The target is the bacterial small ribosomal subunit protein bS20.

Target sequence: MAKRIRSAVKKHRQSLKRRMRNVAVRSRLKTLVKKLRAALEARDLQRAQEALRVVVSAFSKAASKGIIHRRTASRHIARLSKKVHELSKQLEQEQPSG

Starting binder sequence: DREAFIDEFYTVAFRAFVEYVRRADRLDPEERRRYAREFRARTYRRVRRLAREHGVDDEEMRSLARSWFAIVLGDDAEARAAQ

Predicted complex (target, then binder):
């Protein structure tokens, strides 16, 4: 009984610490994704590829630290990476260097 | 199906990249470069098998994987910074 109560307090404290970290990380992740989406809307492949690299790195670090769920991060990254790849294919058909 | 392959490719590649980043940040440059080659080789083997399961040819798989590795590996970014 006492052991379970202490465990619950420990879980709560760890949850608060993670929540504070998550707020900062999630804010940064949102900003990075916004920059990537802007590059995709501008059809600027080089800018999109650079933004994607930063996004993937930030999501990977967040997932490896347990700040976000790996499955959620994987799905986000897959969709964004796919959009960059699709843009690359479109620009190769229209203009080689895009 | 190509669309299904692409979705699974990025999922597999990203999960592998999470493990890569976790260790790579603590490695010196030479060890990181070797680990990046290992990460690339492991991921390539997995995604090649995945491509065959979905009926996607090796050329398309290699194009996708090359693009992904160029984007996500720090050594490519550092190599491009040397350009």
């Amino acid at each position: 009984m006492a052991k379970r109560i202490r465990s619950a307090v420990k879980k709560h404290r760890q949850s608060l610490k993670r929540r504070m970290r998550n707020v900062a990380v999630r804010s940064r992740l949102k900003t990075l994704v916004k920059k990537l989406r802007a590059a995709l809307e501008a059809r600027d492949l080089q800018r999109a590829q650079e933004a994607l690299r930063v996004v993937v790195s930030a999501f990977s670090k967040a997932a490896s630290k347990g700040i976000i769920h790996r499955r959620t991060a994987s799905r986000h990254i897959a969709r964004l990476s796919k959009k960059v790849h699709e843009l690359s294919k479109q620009l190769e058909q229209e203009q080689p260097s895009g | 199906d190509r669309e299904a392959f692409i979705d699974e490719f990025y999922t597999v590649a990203f999960r592998a990249f999470v493990e890569y980043v976790r260790r790579a940040d603590r490695l010196d440059p030479e060890e990181r470069r070797r680990y990046a080659r290992e990460f690339r080789a492991r991921t390539y083997r997995r995604v090649r098998r995945l491509a065959r399961e979905h009926g996607v040819d090796d050329e398309e798989m290699r194009s996708l994987a090359r693009s992904w590795f160029a984007i996500v590996l720090g050594d490519d970014a550092e190599a491009r910074a040397a350009q």

All structures and binding outcomes described here were computed, and none was measured.

## Variant 1: D25→Y

With D25→Y in the binder's first helix, the variant ranked far below the starting design. D25 had only grazed the target's K61, and with tyrosine there the binder could not be placed reliably on the target. Losing a negative charge near a lysine may have mattered, as may the added bulk, but so faint an original contact does not explain so large a predicted loss. The starting design was kept.

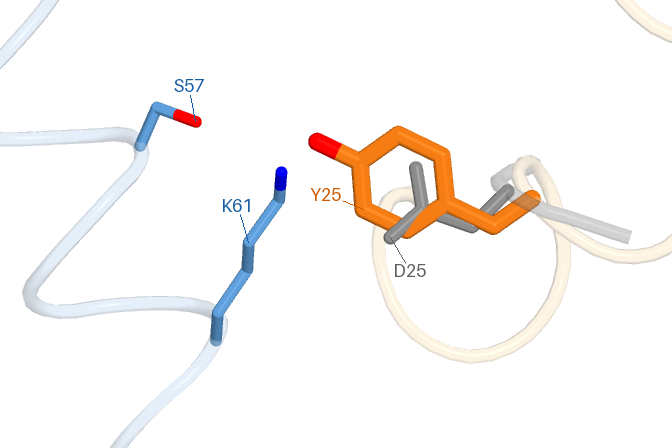
D25→Y is overlaid on the earlier design's pose near target S57 and K61, with the old side chain in gray, the new one in orange and target residues in blue. Here and below, any dashes link polar atoms that lie close in one sampled model; a bond that most other predictions lack is treated as absent in the text.

## Variant 2: Y10→F

Y10→F, also in the first helix, left the ranking essentially unchanged. The tyrosine had rested against the target's A78, S81 and K82, and phenylalanine kept these partners while also reaching H85. The two side chains differ only by a hydroxyl, so that group apparently contributed little. The mutation was not adopted.

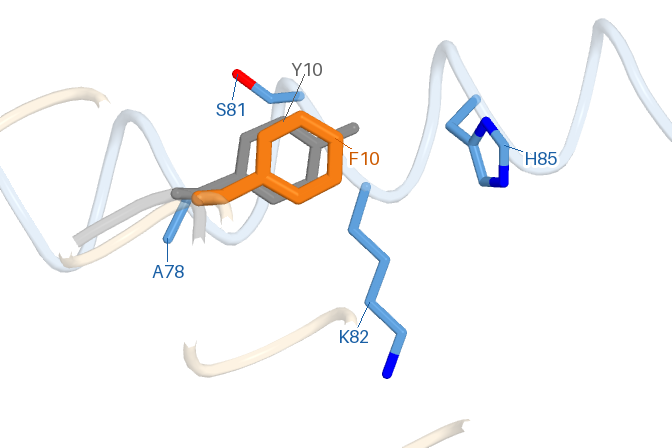
Y10→F is shown with target A78, S81, K82 and H85.

## Variant 3: D7→L

D7→L, one helical turn earlier, came out ahead in the prediction. The aspartate had formed a salt bridge with the target's K82, whereas leucine lay against A78, R79 and K82. Lysine and arginine have hydrocarbon stretches beneath their charged tips, and covering these along with an alanine was probably worth more than an ion pair competing with water. This variant became the best design so far.

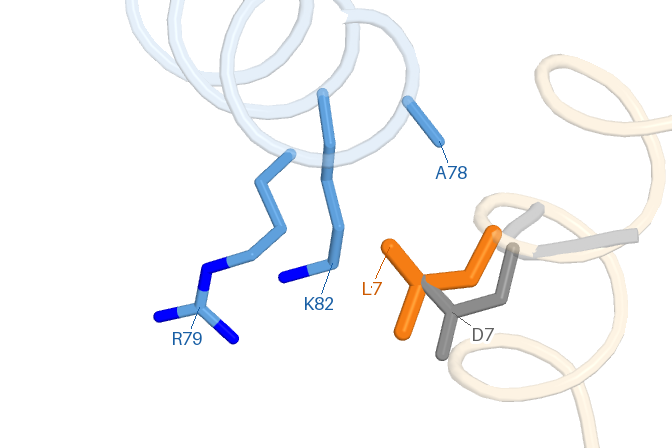
D7→L is shown beside target A78, R79 and K82.

## Variant 4: V21→R

Adding V21→R in the first helix brought a further predicted gain. Valine had leaned on the target's K61, while the longer arginine reached S57 and made a hydrogen bond. That bond may have outweighed two apparent costs: the arginine's positive charge sat near K61, and the binder's V18 lost touch with target A63. R21 was carried forward with L7.

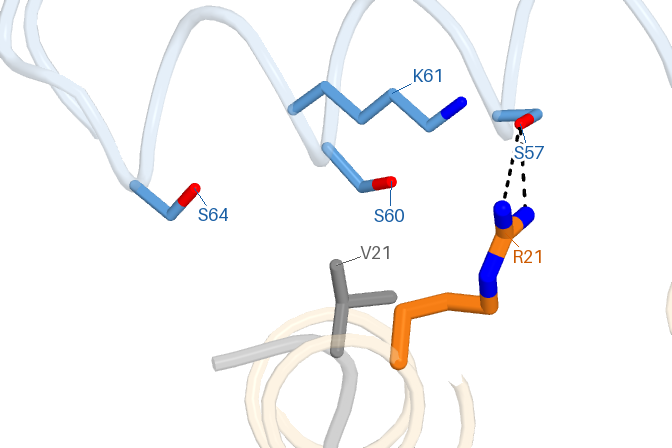
V21→R is shown among target S57, S60, K61 and S64.

## Variant 5: I71→V

I71→V, in the binder's third helix, ranked lower than the best design so far. Both residues touched the target's L52 and R53, though the binder's E3 no longer rested on target K82. Valine is one carbon smaller than isoleucine, so it plausibly filled the same nonpolar patch less completely. I71 was retained.

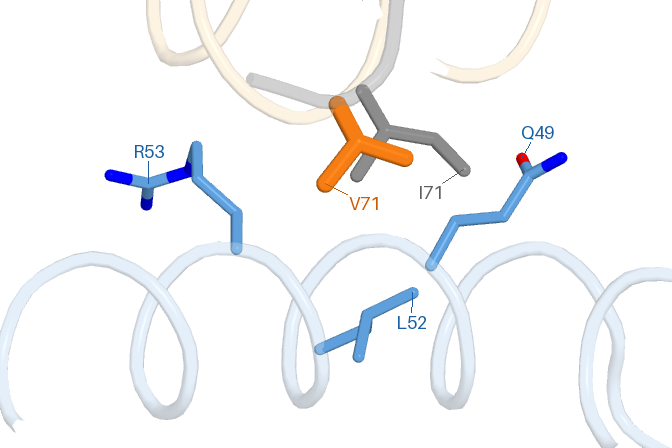
I71→V is shown with target Q49, L52 and R53.

## Variant 6: L7→D

L7→D, which restored the original residue, came out behind in the prediction. Leucine's contact with the target's A78 and K82 gave way to the old salt bridge with K82. Elsewhere, binder D75 gained a salt bridge with target R53, and binder E3 lost its close fit against K82. Both directions of this swap thus favored leucine, supporting the idea that nonpolar coverage matters more here than charge pairing. L7 stayed.

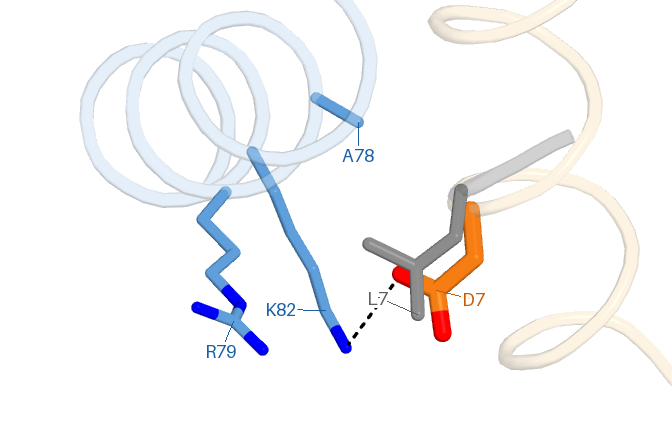
L7→D is shown beside target A78, R79 and K82.

## Variant 7: I71→L

I71→L ranked about level with the best design so far. Like isoleucine, leucine sat against the target's L52 and R53. The binder's R21 gained a hydrogen bond to the backbone of target S57, while binder E3 lost its salt bridge to K82 and binder W68 its contact with I77. Set beside the valine result, this suggests that side-chain volume mattered more than where the chain branched. Isoleucine was left in place.

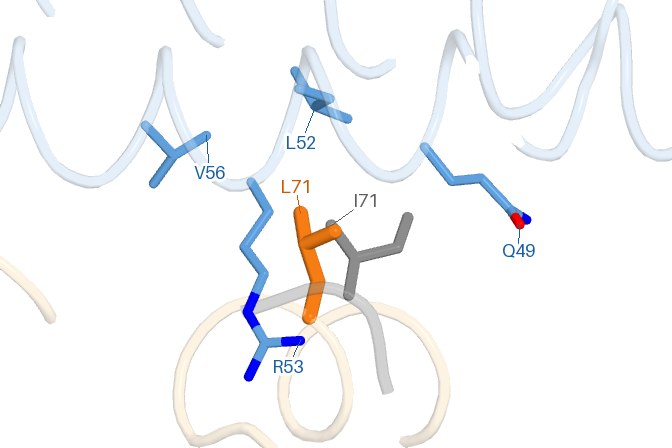
I71→L is shown with target Q49, L52, R53 and V56.

## Variant 8: Y10→K + F14→I + V18→E

Y10→K + F14→I + V18→E, all along one face of the first helix, produced a large predicted loss. Binder Y10 had covered the target's A78, S81 and K82, F14 had nestled among V56, F59, S60, A73, S74 and I77, and V18 had touched S60. After the mutations, no trustworthy binding arrangement emerged. Removing both rings and adding charges probably spoiled a largely nonpolar contact surface, although no single mutation can be blamed. The variant was discarded.

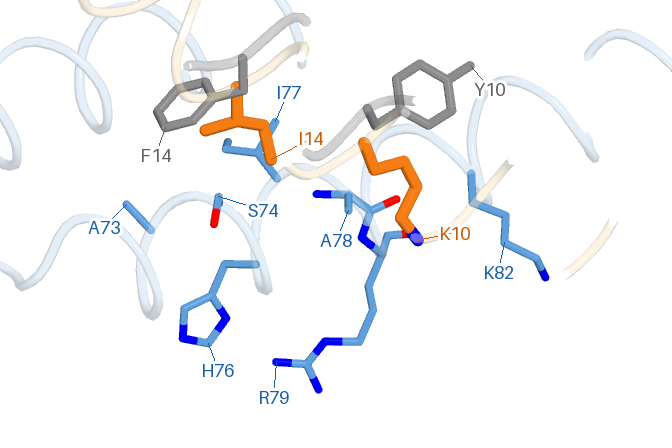
F14→I and Y10→K are overlaid on the earlier design's pose, with target A73, S74, H76, I77, A78, R79 and K82.

## Variant 9: F14→A

F14→A on its own made little difference to the ranking. Alanine gave up the ring's contacts with target V56, F59, S60 and A73, kept S74 and I77, and added A78. The binder also settled into a different position: its Y10 reached target H85 and its V18 reached R70 and S74, while its E3 left K82 and its L7 left A78. This repositioning may have compensated for the missing ring, so the result does not show that F14 was idle. Phenylalanine was kept.

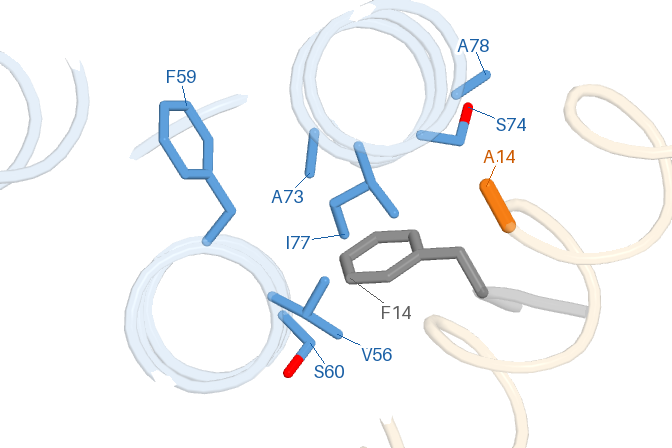
F14→A is shown among target V56, F59, S60, A73, S74, I77 and A78.

## Variant 10: F17→L

F17→L, in the first helix, was expected to hurt binding. Phenylalanine had spanned the target's V56 and S60, but leucine touched only S60. The binder's V18 regained target A63, which was evidently not enough to make up the difference. The likely lesson is that being hydrophobic did not suffice here, and that the side chain also needed the reach to cover V56. F17 remained.

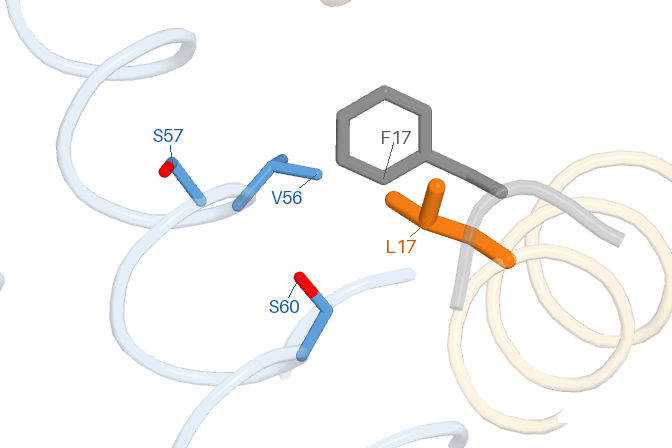
F17→L is shown with target V56, S57 and S60.

## Variant 11: L73→A

L73→A, at the end of the third helix, ranked below the best design so far. Leucine had only brushed the target's R53, and alanine made no consistent contact with the target, while binder V18 again picked up A63. These small changes do not account for the result. L73 may have helped to support the binder's own fold, and it was retained.

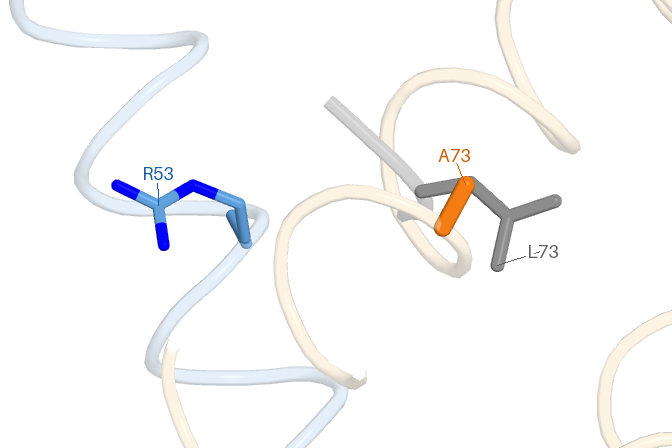
L73→A is shown near target R53.

## Variant 12: Y10→F + F17→Y + S67→F

Y10→F + F17→Y + S67→F came out ahead in the prediction. In the first helix, F10 kept the contacts with target A78, S81 and K82, and Y17 kept those with V56 and S60. In the third helix, S67 had made no lasting contact, whereas F67 lay against the target's L52, V84 and H85.

That added hydrophobic surface is an appealing explanation, especially as Y10→F had been neutral in an earlier design. However, neither F17→Y nor S67→F was tested alone, so the gain belongs to the combination. All three mutations joined L7 and R21 in the new best design so far.

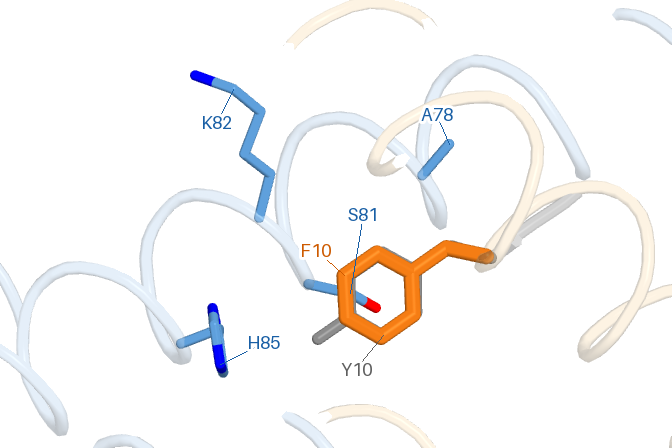
Y10→F is shown with target A78, S81, K82 and H85.

## Variant 13: F14→V

F14→V ranked far lower than the best design so far. Valine held on to the target's S74 and I77 but lost V56, F59, S60 and A73. Binder E3 also slipped from K82, and binder R15 moved away from the similarly charged R71. Size alone cannot explain the loss, since the smaller alanine had been tolerated in an earlier design. Valine may have been too small to fill the ring's site yet too bulky to allow the repositioning seen with alanine. The mutation was rejected.

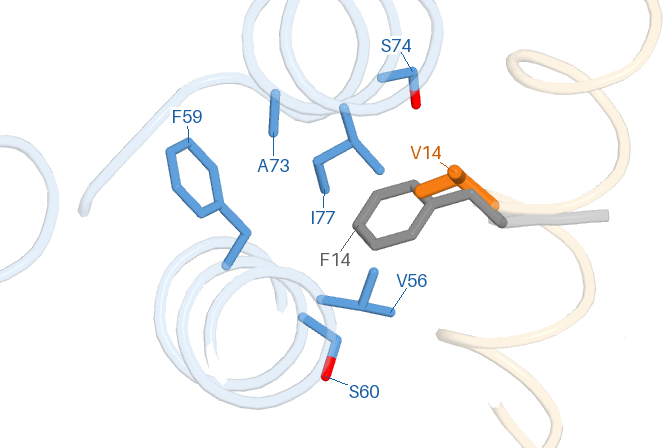
F14→V is shown among target V56, F59, S60, A73, S74 and I77.

## Variant 14: G74→L

G74→L, in the loop after the third helix, gave neither a predicted gain nor a loss. Glycine had hardly met the target's R53, and leucine settled against it. Binder D75 also reached R53 and hydrogen-bonded to S57, and binder F67 added S81. Meanwhile, the binder's R21 lost its own bond to S57, its Y17 lost S60, and its R15 drew away from R71. Gains and losses seem to have cancelled, and G74 stayed.

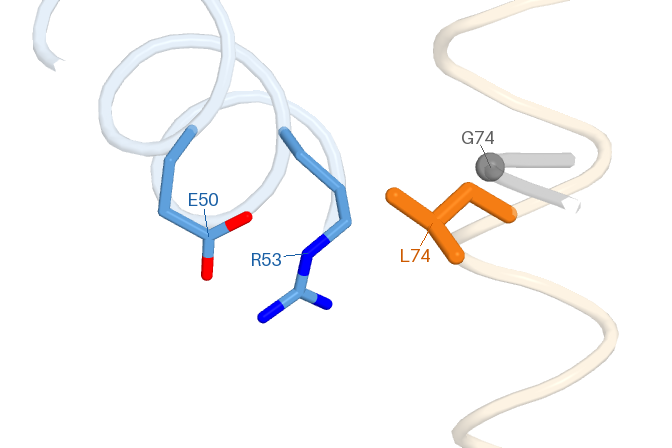
G74→L is shown with target E50 and R53.

## Variant 15: F14→N

A large predicted loss followed F14→N. Of the ring's partners on the target, asparagine kept only I77. The binder's W68 lost target V56, its E3 lost its fit against K82, and its R15 again moved away from R71. A polar amide is poorly suited to a mostly hydrophobic site, and like valine it apparently offered neither the ring's coverage nor alanine's alternative fit. F14 was retained.

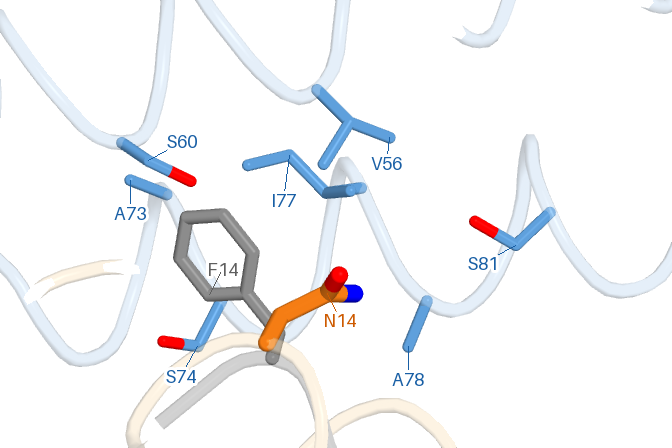
F14→N is shown with target V56, S60, A73, S74, I77, A78 and S81.

## Variant 16: F10→W + R15→N + I71→H

F10→W + R15→N + I71→H came out far behind in the prediction. Tryptophan kept target A78, S81 and K82 and added H85. N15 touched target R70, where R15 had sat near the positive R71. Histidine kept Q49 but lost isoleucine's contacts with L52 and R53.

Although binder V72 gained V56, binder L7 lost A78 and R79, and E3 lost its fit against K82. The larger ring may have displaced L7, and the more polar histidine may have suited L52 poorly, but these effects cannot be separated. None of the mutations was kept.

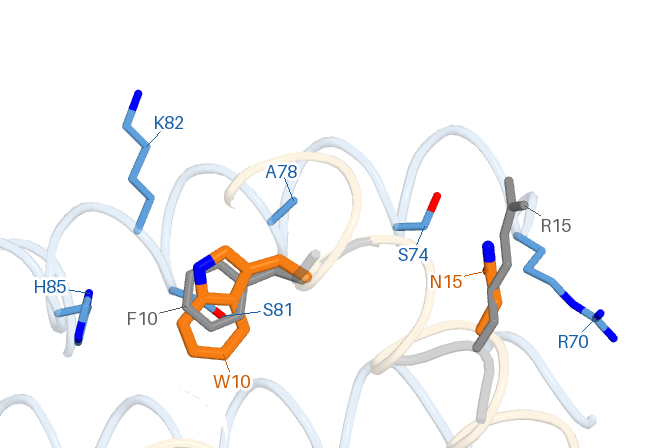
F10→W and R15→N are shown with target R70, S74, A78, S81, K82 and H85.

## Variant 17: G74→R

With G74→R in the loop, the ranking stayed about the same. Where glycine had only skimmed the target's R53, arginine lay against it and formed a salt bridge with E50, at the price of bringing two positive charges together. Binder D75 gained contact with R53 and a hydrogen bond to S57, while binder R21 lost its bond to S57. As with leucine, the new contacts apparently came as a trade, and glycine was kept.

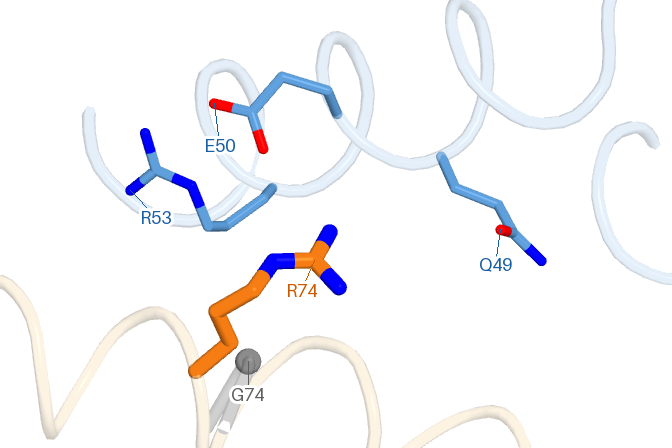
G74→R is shown with target Q49, E50 and R53.

## The resulting design

The best design overall was variant 12, which carried D7→L + Y10→F + F17→Y + V21→R + S67→F. It ranked far above the starting design, and its interface was predicted with confidence.

Final binder sequence: DREAFILEFFTVAFRAYVEYRRRADRLDPEERRRYAREFRARTYRRVRRLAREHGVDDEEMRSLARFWFAIVLGDDAEARAAQ

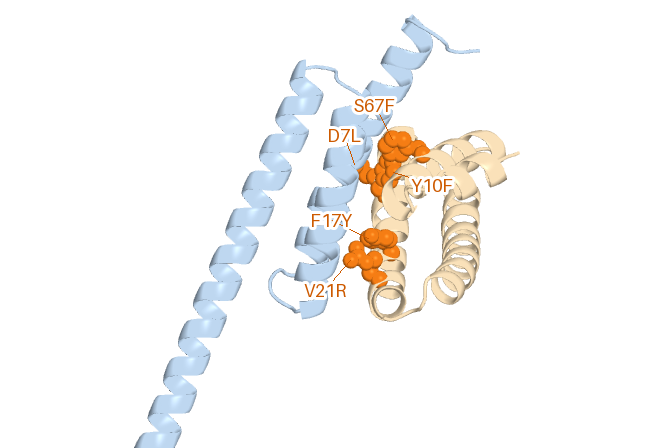
The whole final complex is shown with the target in pale blue, the binder in pale orange and the side chains that differ from the start as orange spheres.

## What the predictions favor on bS20

The predictions favor broad nonpolar coverage of the target's helices by the binder's first and third helices. At the center, binder position 14 is best kept as phenylalanine, set among target V56, F59, S60, A73, S74 and I77. Position 17 favors an aromatic ring that reaches target V56, and position 10 accepts phenylalanine or tyrosine over A78, S81 and K82. At position 7, leucine is preferred to aspartate despite the target's nearby positive charges. Arginine is favored over valine at position 21, where it can hydrogen-bond to target S57.

On the third helix, binder position 71 favors isoleucine or leucine against target L52 and R53. F67 extends the interface to target V84 and H85, although its support comes only from a combined variant. Binder L64 and W68 also contribute contacts but were never varied.

The changes expected to hurt are valine or asparagine at binder position 14, leucine at 17, valine at 71, alanine at 73 and tyrosine at 25. Replacing several interface hydrophobes with charged or polar residues at once also looks risky. Extra contacts from loop position 74 offered no predicted advantage, so a new contact is best judged together with whatever it displaces.